Designing a nanobody against a DUF4180 domain-containing protein

This site on a DUF4180 domain-containing protein poses a mixed chemical problem. Its helices and adjoining loops place aliphatic and aromatic side chains beside charged groups and exposed backbone. A binder has to cover nonpolar surface while compensating any polar group that it cuts off from water.

Target sequence: MPDVVRTRHGATVLMCAEDGPPITDEQSAVDLIGTLWGQDVRWLVLPVARLSEDFLVLRTRVAGAVVQKFQQYGFAVAVVGDITEQVAASTALRDFVYESNRGRQLWFVADEAELDARLSAAA

Starting nanobody: QLQLVESGGGLVQAGGSMRLSCAASGSLDNVQMGWHRQAPGKQRELVAAILEGTGFYDDSVKGRFTISRDNTKNTVYLQMNSLKVEDTAVYYCARDEYTKGGKTYWGQGTQVTVSS

Backbone model:
């Protein structure tokens, strides 16, 4: 399935498919950004399945590097999917998710209903 | 004042090669550069774009065209090989600035004519 640009609650978002190229590092982030030329996208919505397994392992610094690359080009990121087991296993990840969700640059949401709730509240 | 100046266009035989250049008056940092073309009676269409070191291509030109950039000269190139008559168009350099709401800046265009 292709990645698709949508308008949701007044925000233009890229809804990324689960089966697209994995986002594993800065270069893979650049590869995704480059597909968006001429489009006024503000949020990149990434299913957890699209991310490398290391993304949720904070000591690898994958999440930081990837998100920072997206931020360099003015994109916010929403990670969609169930990360309950990972959060339960890591206090560092739990705290990171909590603090990230309080901002406007990186969100972790369980599903599209939570994504829509956050987009609507941010409008 | 940002300016984009294309050069390198002209007349070429089918099967031939040509290189287009686009000189920007400012830095290429944090922007995507690209080439679009407009054939007579058609809409302007994306041909190729480059972000950092990665090129992105329309299916009609993959394997024949290569986009590249030289950040020290603020210049973007389009190497066009195995040219076909259907590649005949005005080619426009474009700059897309994501951090400024995705605004696109255009050059004046350069004519490429491929004769059989």
């Amino acid at each position: 399935m292709p990645d698709v640009v949508r308008t949701r609650h007044g925000a233009t978002v890229l809804m990324c498919a689960e089966d697209g190229p994995p986002i594993t590092d800065e270069q893979s982030a650049v590869d995704l950004i480059g597909t968006l030329w001429g489009q006024d996208v503000r949020w990149l919505v990434l299913p957890v399945a699209r991310l490398s397994e290391d993304f949720l392992v904070l000591r690898t610094r994958v999440a930081g590097a990837v998100v920072q690359k997206f931020q360099q080009y003015g994109f916010a990121v929403a990670v969609v999917g169930d990360i309950t087991e990972q959060v339960a296993a890591s206090t560092a990840l739990r705290d990171f998710v909590y603090e990230s969700n309080r901002g406007r640059q990186l969100w972790f949401v369980a599903d599209e209903a939570e994504l829509d709730a956050r987009l609507s509240a941010a409008a | 004042q940002l300016q984009l100046v294309e050069s390198g266009g002209g007349l070429v035989q089918a099967g031939g090669s040509m290189r287009l250049s686009c000189a920007a008056s400012g830095s290429l940092d944090n922007v995507q550069m690209g080439w679009h073309r407009q054939a007579p009676g058609k809409q302007r269409e994306l041909v190729a774009a480059i972000l950092e070191g990665t090129g992105f291509y329309d299916d009609s030109v993959k394997g024949r065209f290569t986009i590249s950039r030289d950040n020290t000269k603020n210049t973007v190139y389009l190497q066009m090989n195995s040219l076909k008559v259907e590649d005949t168009a005005v080619y426009y350099c474009a700059r897309d600035e994501y951090t400024k709401g995705g605004k696109t800046y255009w050059g004046q265009g350069t004519q490429v004519t491929v004769s059989s």

All structures and outcomes described here are computed, and none comes from a measurement. Residues are numbered sequentially along each chain, without an antibody numbering scheme. Each step makes one replacement in the parent sequence, meaning the best nanobody so far, and the replacement is carried forward only if it improves on that parent.

1. Binder L51, in CDR2, rests against target V30, I33 and Y73. What does L51F do at this nonpolar patch? Prediction: Computed binding goes down sharply, and leucine stays. The nanobody can no longer be placed reliably on the target, so there are no new contacts to read. The rigid, larger ring is probably a poor fit for the space that leucine occupies.

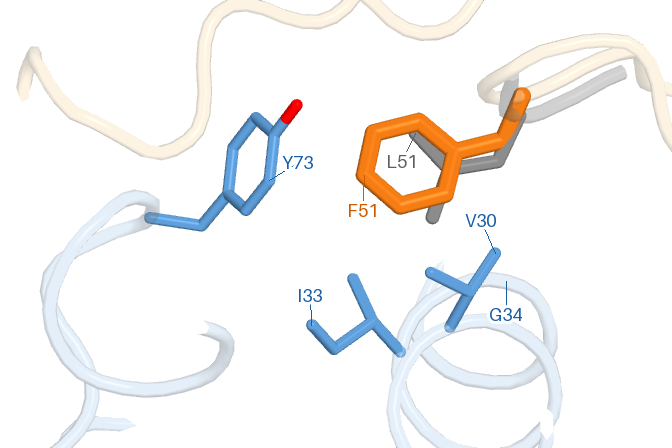
L51F is shown with the old side chain in gray, the new one in orange, and target V30, I33, G34 and Y73 in blue. Each close-up shows one of several predicted models, with close polar atoms joined by dashes; a bond that most other predictions lack is treated as absent in the text.

2. Binder E52, also in CDR2, forms a salt bridge with target K69, hydrogen bonds to Y73 and touches both V30 and Y73. How does E52I fare? Prediction: Computed binding goes down by a wide margin, and the replacement is dropped. No dependable arrangement of the complex emerges. Isoleucine's side chain can supply neither the charge nor the hydrogen bond, which likely accounts for the loss.

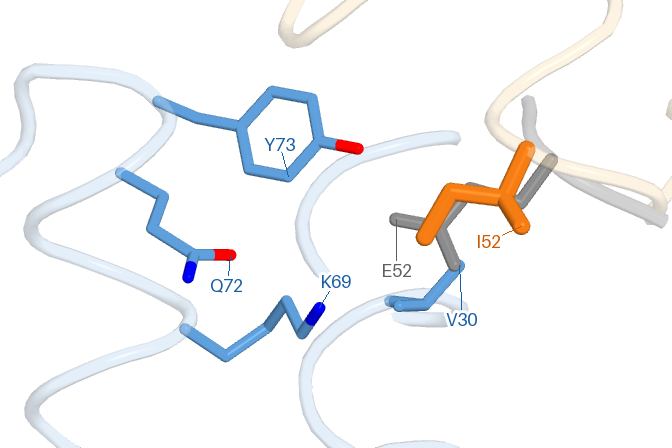
E52I is shown beside target V30, K69, Q72 and Y73.

3. In CDR3, binder Y98 hydrogen bonds to the backbone of target I33 and lies against I33, L36, Y73 and F75. What follows from Y98W? Prediction: Computed binding is about level, so the parent sequence keeps tyrosine. Tryptophan still meets target I33, Y73 and F75 and bonds to the L36 backbone instead, while binder T99 loses contact with target Y73. Either aromatic hydrogen bond donor seems able to serve here.

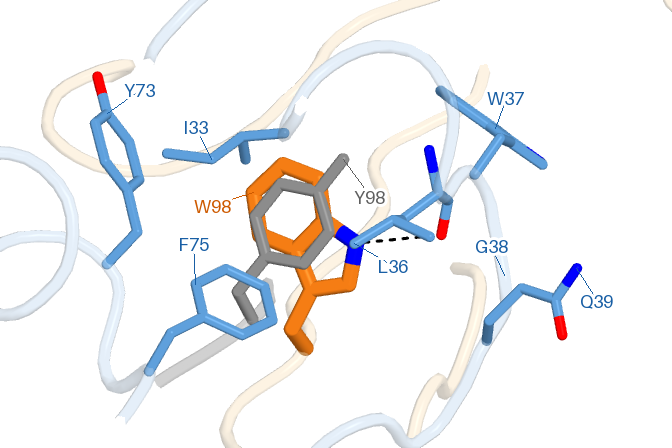
Y98W appears among target I33, L36, Y73 and F75.

4. The ring of binder F56, in CDR2, contacts target D31, G34 and W37. What happens with the smaller, polar side chain of F56N? Prediction: Computed binding hardly moves, and phenylalanine remains. Asparagine only grazes target G34. Since the other contacts vanish at no evident cost, the ring probably contributes little overall.

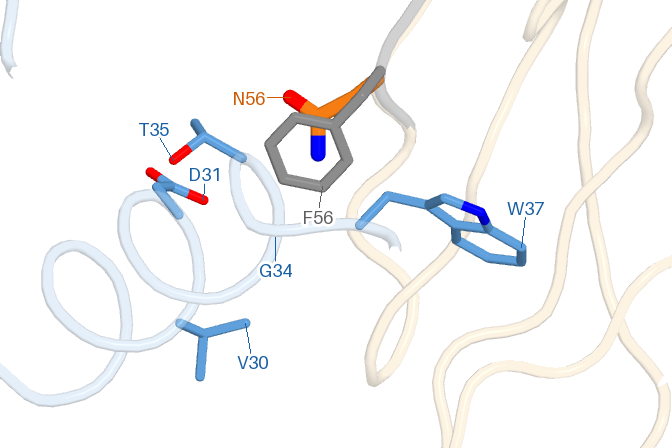
F56N is drawn with target D31, G34, T35 and W37.

5. Binder T54, in CDR2, hydrogen bonds to target Q27. Does T54S, which removes a methyl group, shift the balance? Prediction: Computed binding holds roughly steady, and threonine is retained. Serine bonds to both Q27 and D31 of the target, and binder N30 settles against target Q72. The shared hydroxyl may be all that this position needs, since the added contacts bring no clear benefit.

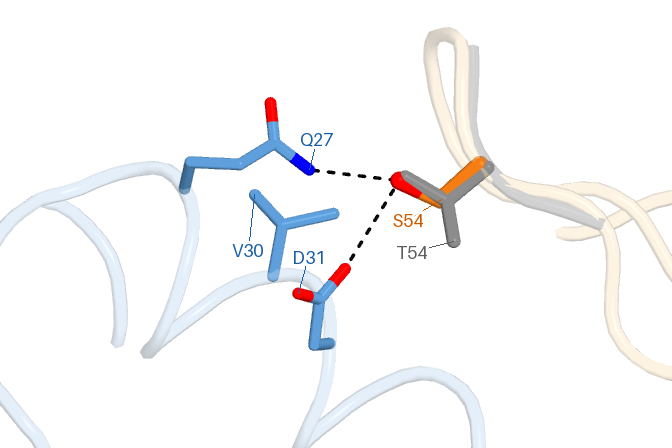
T54S is shown near target Q27, V30 and D31.

6. In CDR1, binder Q32 hydrogen bonds to the backbone of target G34 and leans on G34 and W37. What comes of removing the side chain with Q32G? Prediction: Computed binding is essentially unchanged, as is the parent sequence. Glycine makes only faint contact with target W37, and binder Y98 loses its bond to the target I33 backbone. The contacts do not explain why these losses are tolerated.

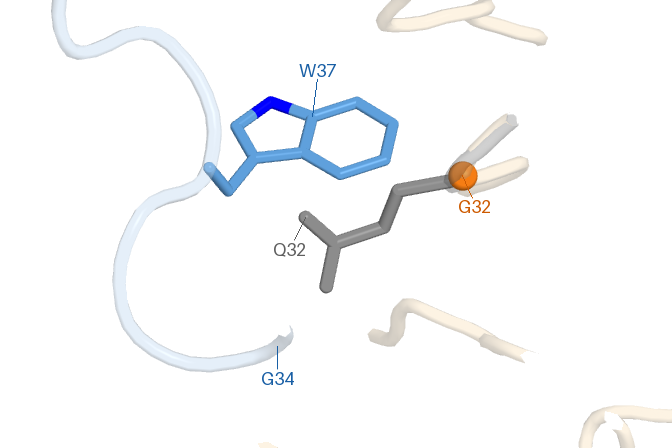
Q32G is shown with target G34 and W37.

7. Binder Q32 therefore still touches target G34 and W37 and bonds to the G34 backbone. How does Q32L compare? Prediction: Computed binding goes down, so glutamine stays. Leucine keeps only the contact with target W37. The missing hydrogen bond is an incomplete explanation, because glycine lacks it too. More plausibly, a branched nonpolar group sits poorly next to polar backbone, where glycine would leave room for water.

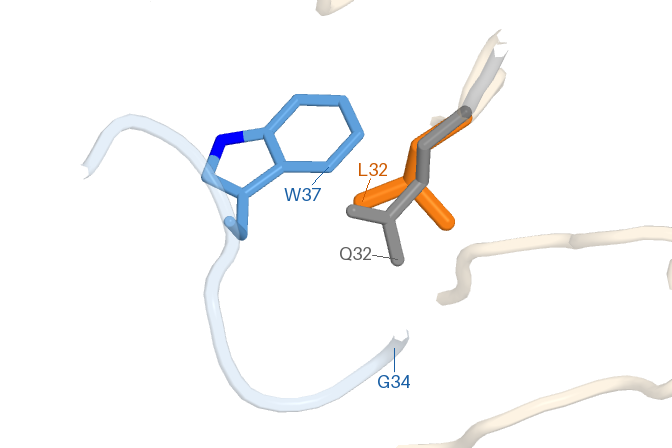
Q32L appears beside target G34 and W37.

8. Binder E52 pairs with target K69, bonds to Y73 and touches V30 and Y73. What is the effect of E52D, the same charge on a shorter arm? Prediction: Computed binding goes down, and glutamate is kept. Aspartate holds the salt bridge and the target V30 contact but no longer reaches Y73, and binder Q32 stops resting on target G34. The loss is milder than with isoleucine, suggesting that charge and reach both count.

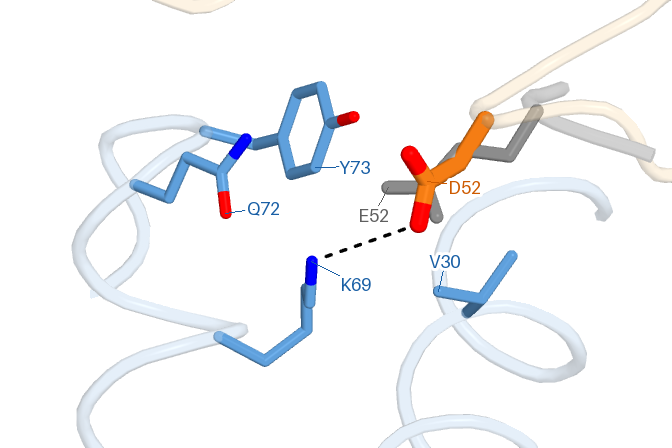
E52D is drawn among target V30, K69, Q72 and Y73.

9. Binder F56 lies against target D31, G34 and W37. Where does F56E take the design? Prediction: Computed binding goes down steeply, and the replacement is discarded. Glutamate finds no lasting contact with the target. Neutral asparagine is tolerated without the ring, so the likelier cause is repulsion between the new carboxylate and target D31.

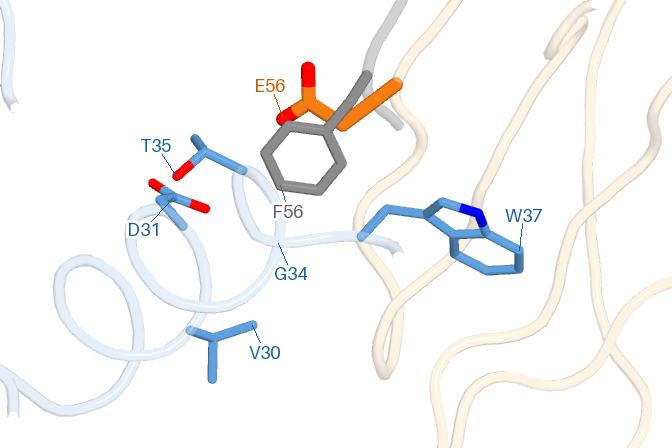
F56E is shown near target D31, G34, T35 and W37.

10. Binder D96, in CDR3, touches target W37 and hydrogen bonds to the backbone of G38. What does D96N, an amide in place of an acid, bring? Prediction: Computed binding goes up, and D96N enters the parent sequence. Asparagine makes the same contacts, so these alone do not explain the gain. A neutral amide may be cheaper to strip of water beside tryptophan, and it would avoid any repulsion from target D40 in the same loop.

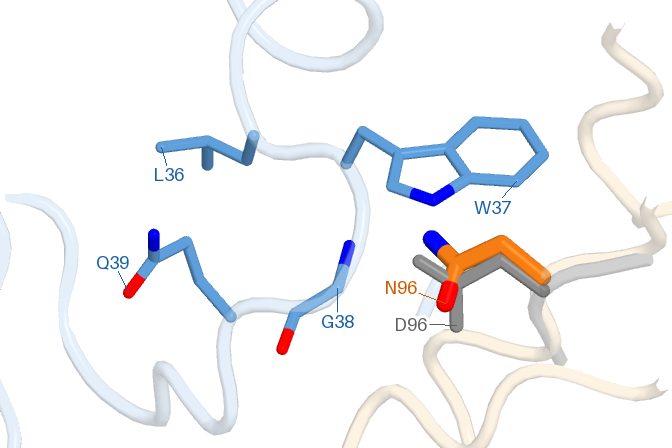
D96N is shown with target L36, W37, G38 and Q39.

11. In the new parent sequence, binder L51 still meets target V30, I33 and Y73. How does L51F behave alongside N96? Prediction: Once more computed binding goes down a long way, and leucine stays. This time the ring is seen touching the same residues plus target G34, and binder H36 gains a hydrogen bond to target W37. However, binder N96 loses its bond to target G38, and binder Y98 parts from target L36. The extra bulk probably displaces CDR3 from its contacts.

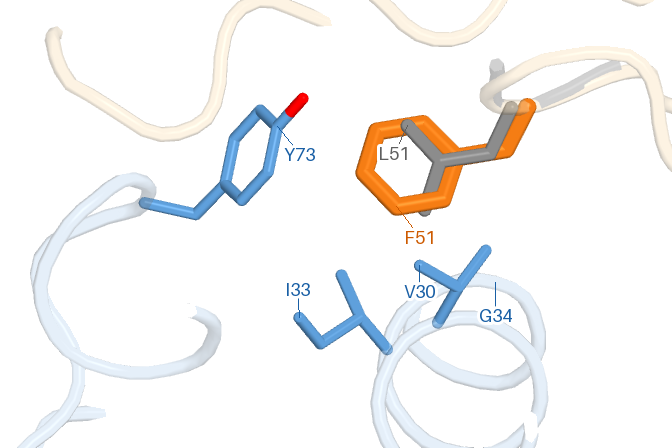
L51F appears among target V30, I33, G34 and Y73.

12. Binder A94, at the base of CDR3, sits against target W37 in the current parent sequence. What results from A94K? Prediction: Computed binding goes down, leaving alanine in place. Lysine merely brushes target W37. Binder H36 and N96 lose their packing with that tryptophan, as binder Q32 does with target G34. New contacts, from binder F56 to target W37 and from binder N96 and Y98 to target G38, do not compensate. The long, charged chain likely disturbs the tryptophan's seat.

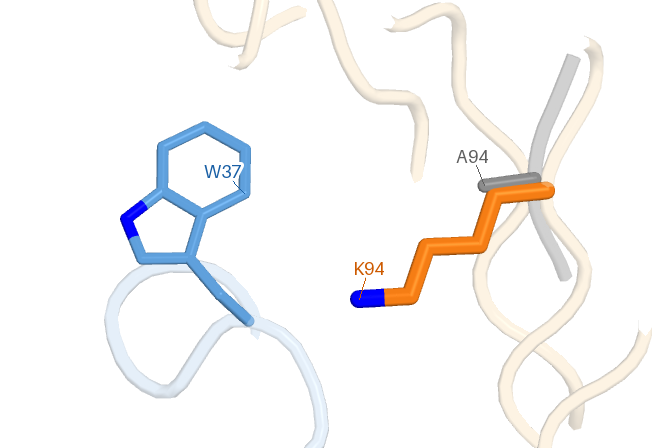
A94K is drawn next to target W37.

13. Binder E52 retains its salt bridge to target K69 and both touches and bonds to Y73. What about E52L? Prediction: Computed binding goes down heavily, and glutamate remains. The nanobody's position on the target becomes uncertain, as with isoleucine. Both results point to a need for the carboxylate that nonpolar contact cannot meet.

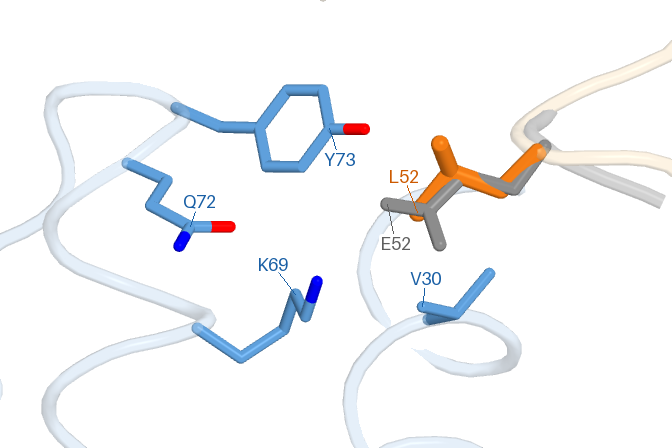
E52L is shown with target V30, K69, Q72 and Y73.

14. Binder T54 makes its hydrogen bond to target Q27. How does T54Y, with its hydroxyl on a ring, turn out? Prediction: Computed binding goes down greatly, so threonine stays. Tyrosine bonds to target Q27 and also lies against it, but binder N96 loses its bond to the target G38 backbone. Given that small serine is tolerated, the ring may shift the nanobody enough to strain another part of the interface.

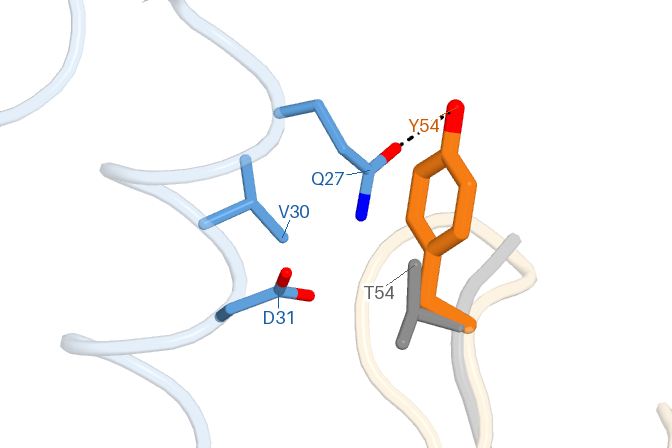
T54Y appears near target Q27, V30 and D31.

15. Binder T104, in CDR3, touches target W37. Which way, if any, does T104Y move the design? Prediction: Computed binding goes down, and the replacement is set aside. Tyrosine contacts target W37 and G38 and hydrogen bonds to both, the latter through its backbone, while binder H36 also bonds to target W37. Yet binder N96 loses its own bond to target G38. Tyrosine may be competing with a more useful interaction.

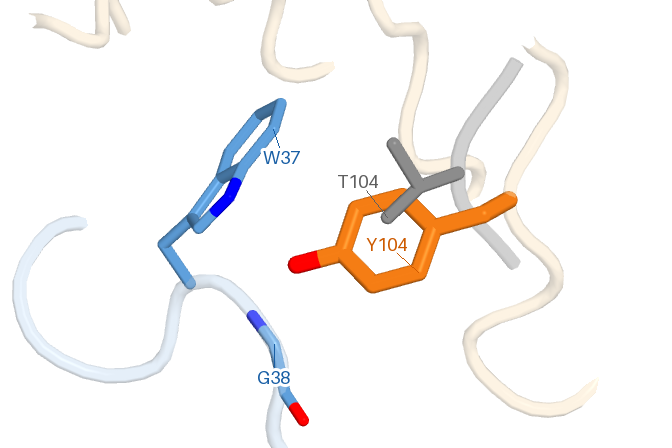
T104Y is shown beside target W37 and G38.

16. In this parent sequence, binder F56 contacts target D31 and G34. What does the added hydroxyl of F56Y do? Prediction: Computed binding goes down, and the parent sequence stands. Tyrosine keeps no consistent hold on the target. Perhaps the hydroxyl cannot be accommodated where the rigid ring lies, though the contacts leave the cause open.

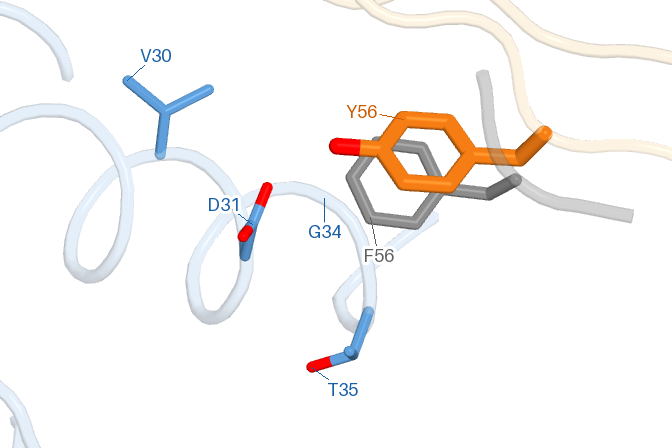
F56Y is drawn with target V30, D31, G34 and T35.

17. Binder F56 again starts against target D31 and G34. What is the outcome of F56R, with its flexible, positively charged side chain? Prediction: Computed binding goes up, and F56R is carried forward. Arginine touches target G34 and hydrogen bonds to its backbone, while binder T99 loses contact with target Y73. No salt bridge appears, but general attraction to nearby target D31 would fit the contrast with neutral asparagine and acidic glutamate. The backbone bond probably helps as well.

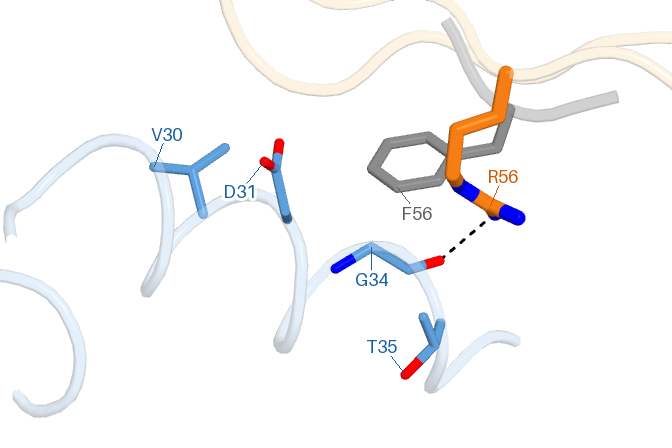
F56R is shown near target V30, D31, G34 and T35.

The best design overall is D96N+F56R, whose computed binding is far above that of the starting nanobody and whose interface is predicted with confidence.

Final nanobody: QLQLVESGGGLVQAGGSMRLSCAASGSLDNVQMGWHRQAPGKQRELVAAILEGTGRYDDSVKGRFTISRDNTKNTVYLQMNSLKVEDTAVYYCARNEYTKGGKTYWGQGTQVTVSS

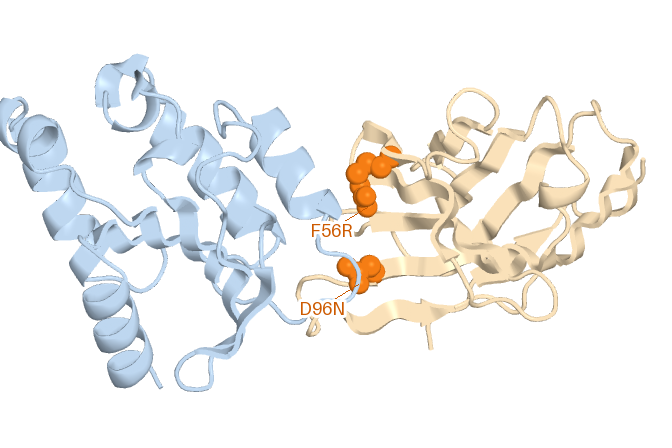
The whole final complex shows the target in pale blue and the binder in pale orange, with the side chains of D96N+F56R as orange spheres.

What does this target want from a binder? Along its helices, the predictions favor leucine at binder position 51, fitted against target V30, I33 and Y73, and glutamate at binder position 52, with the charge to pair with target K69 and the length to reach Y73. They favor a small hydroxyl side chain at binder position 54, facing target Q27, and arginine at binder position 56, donating a hydrogen bond to the target G34 backbone.

Around target W37, the favored design gathers binder Q32, H36, A49, A94, N96 and T104. Within that group, the predictions prefer a neutral amide at 96 that bonds to the target G38 backbone, the compact residues at 94 and 104, and glutamine or glycine at 32. Binder position 98 can use tyrosine or tryptophan to cover target I33, Y73 and F75.

On the binder, the predictions argue against acids at 56 and 96, nonpolar or shortened side chains at 52, leucine at 32, lysine at 94, phenylalanine at 51, and tyrosine at 54, 56 or 104. Several of those bulky replacements add contacts locally while the bond from binder N96 to target G38 disappears, so the predictions favor side chains that fit their own place and leave the rest of the interface intact.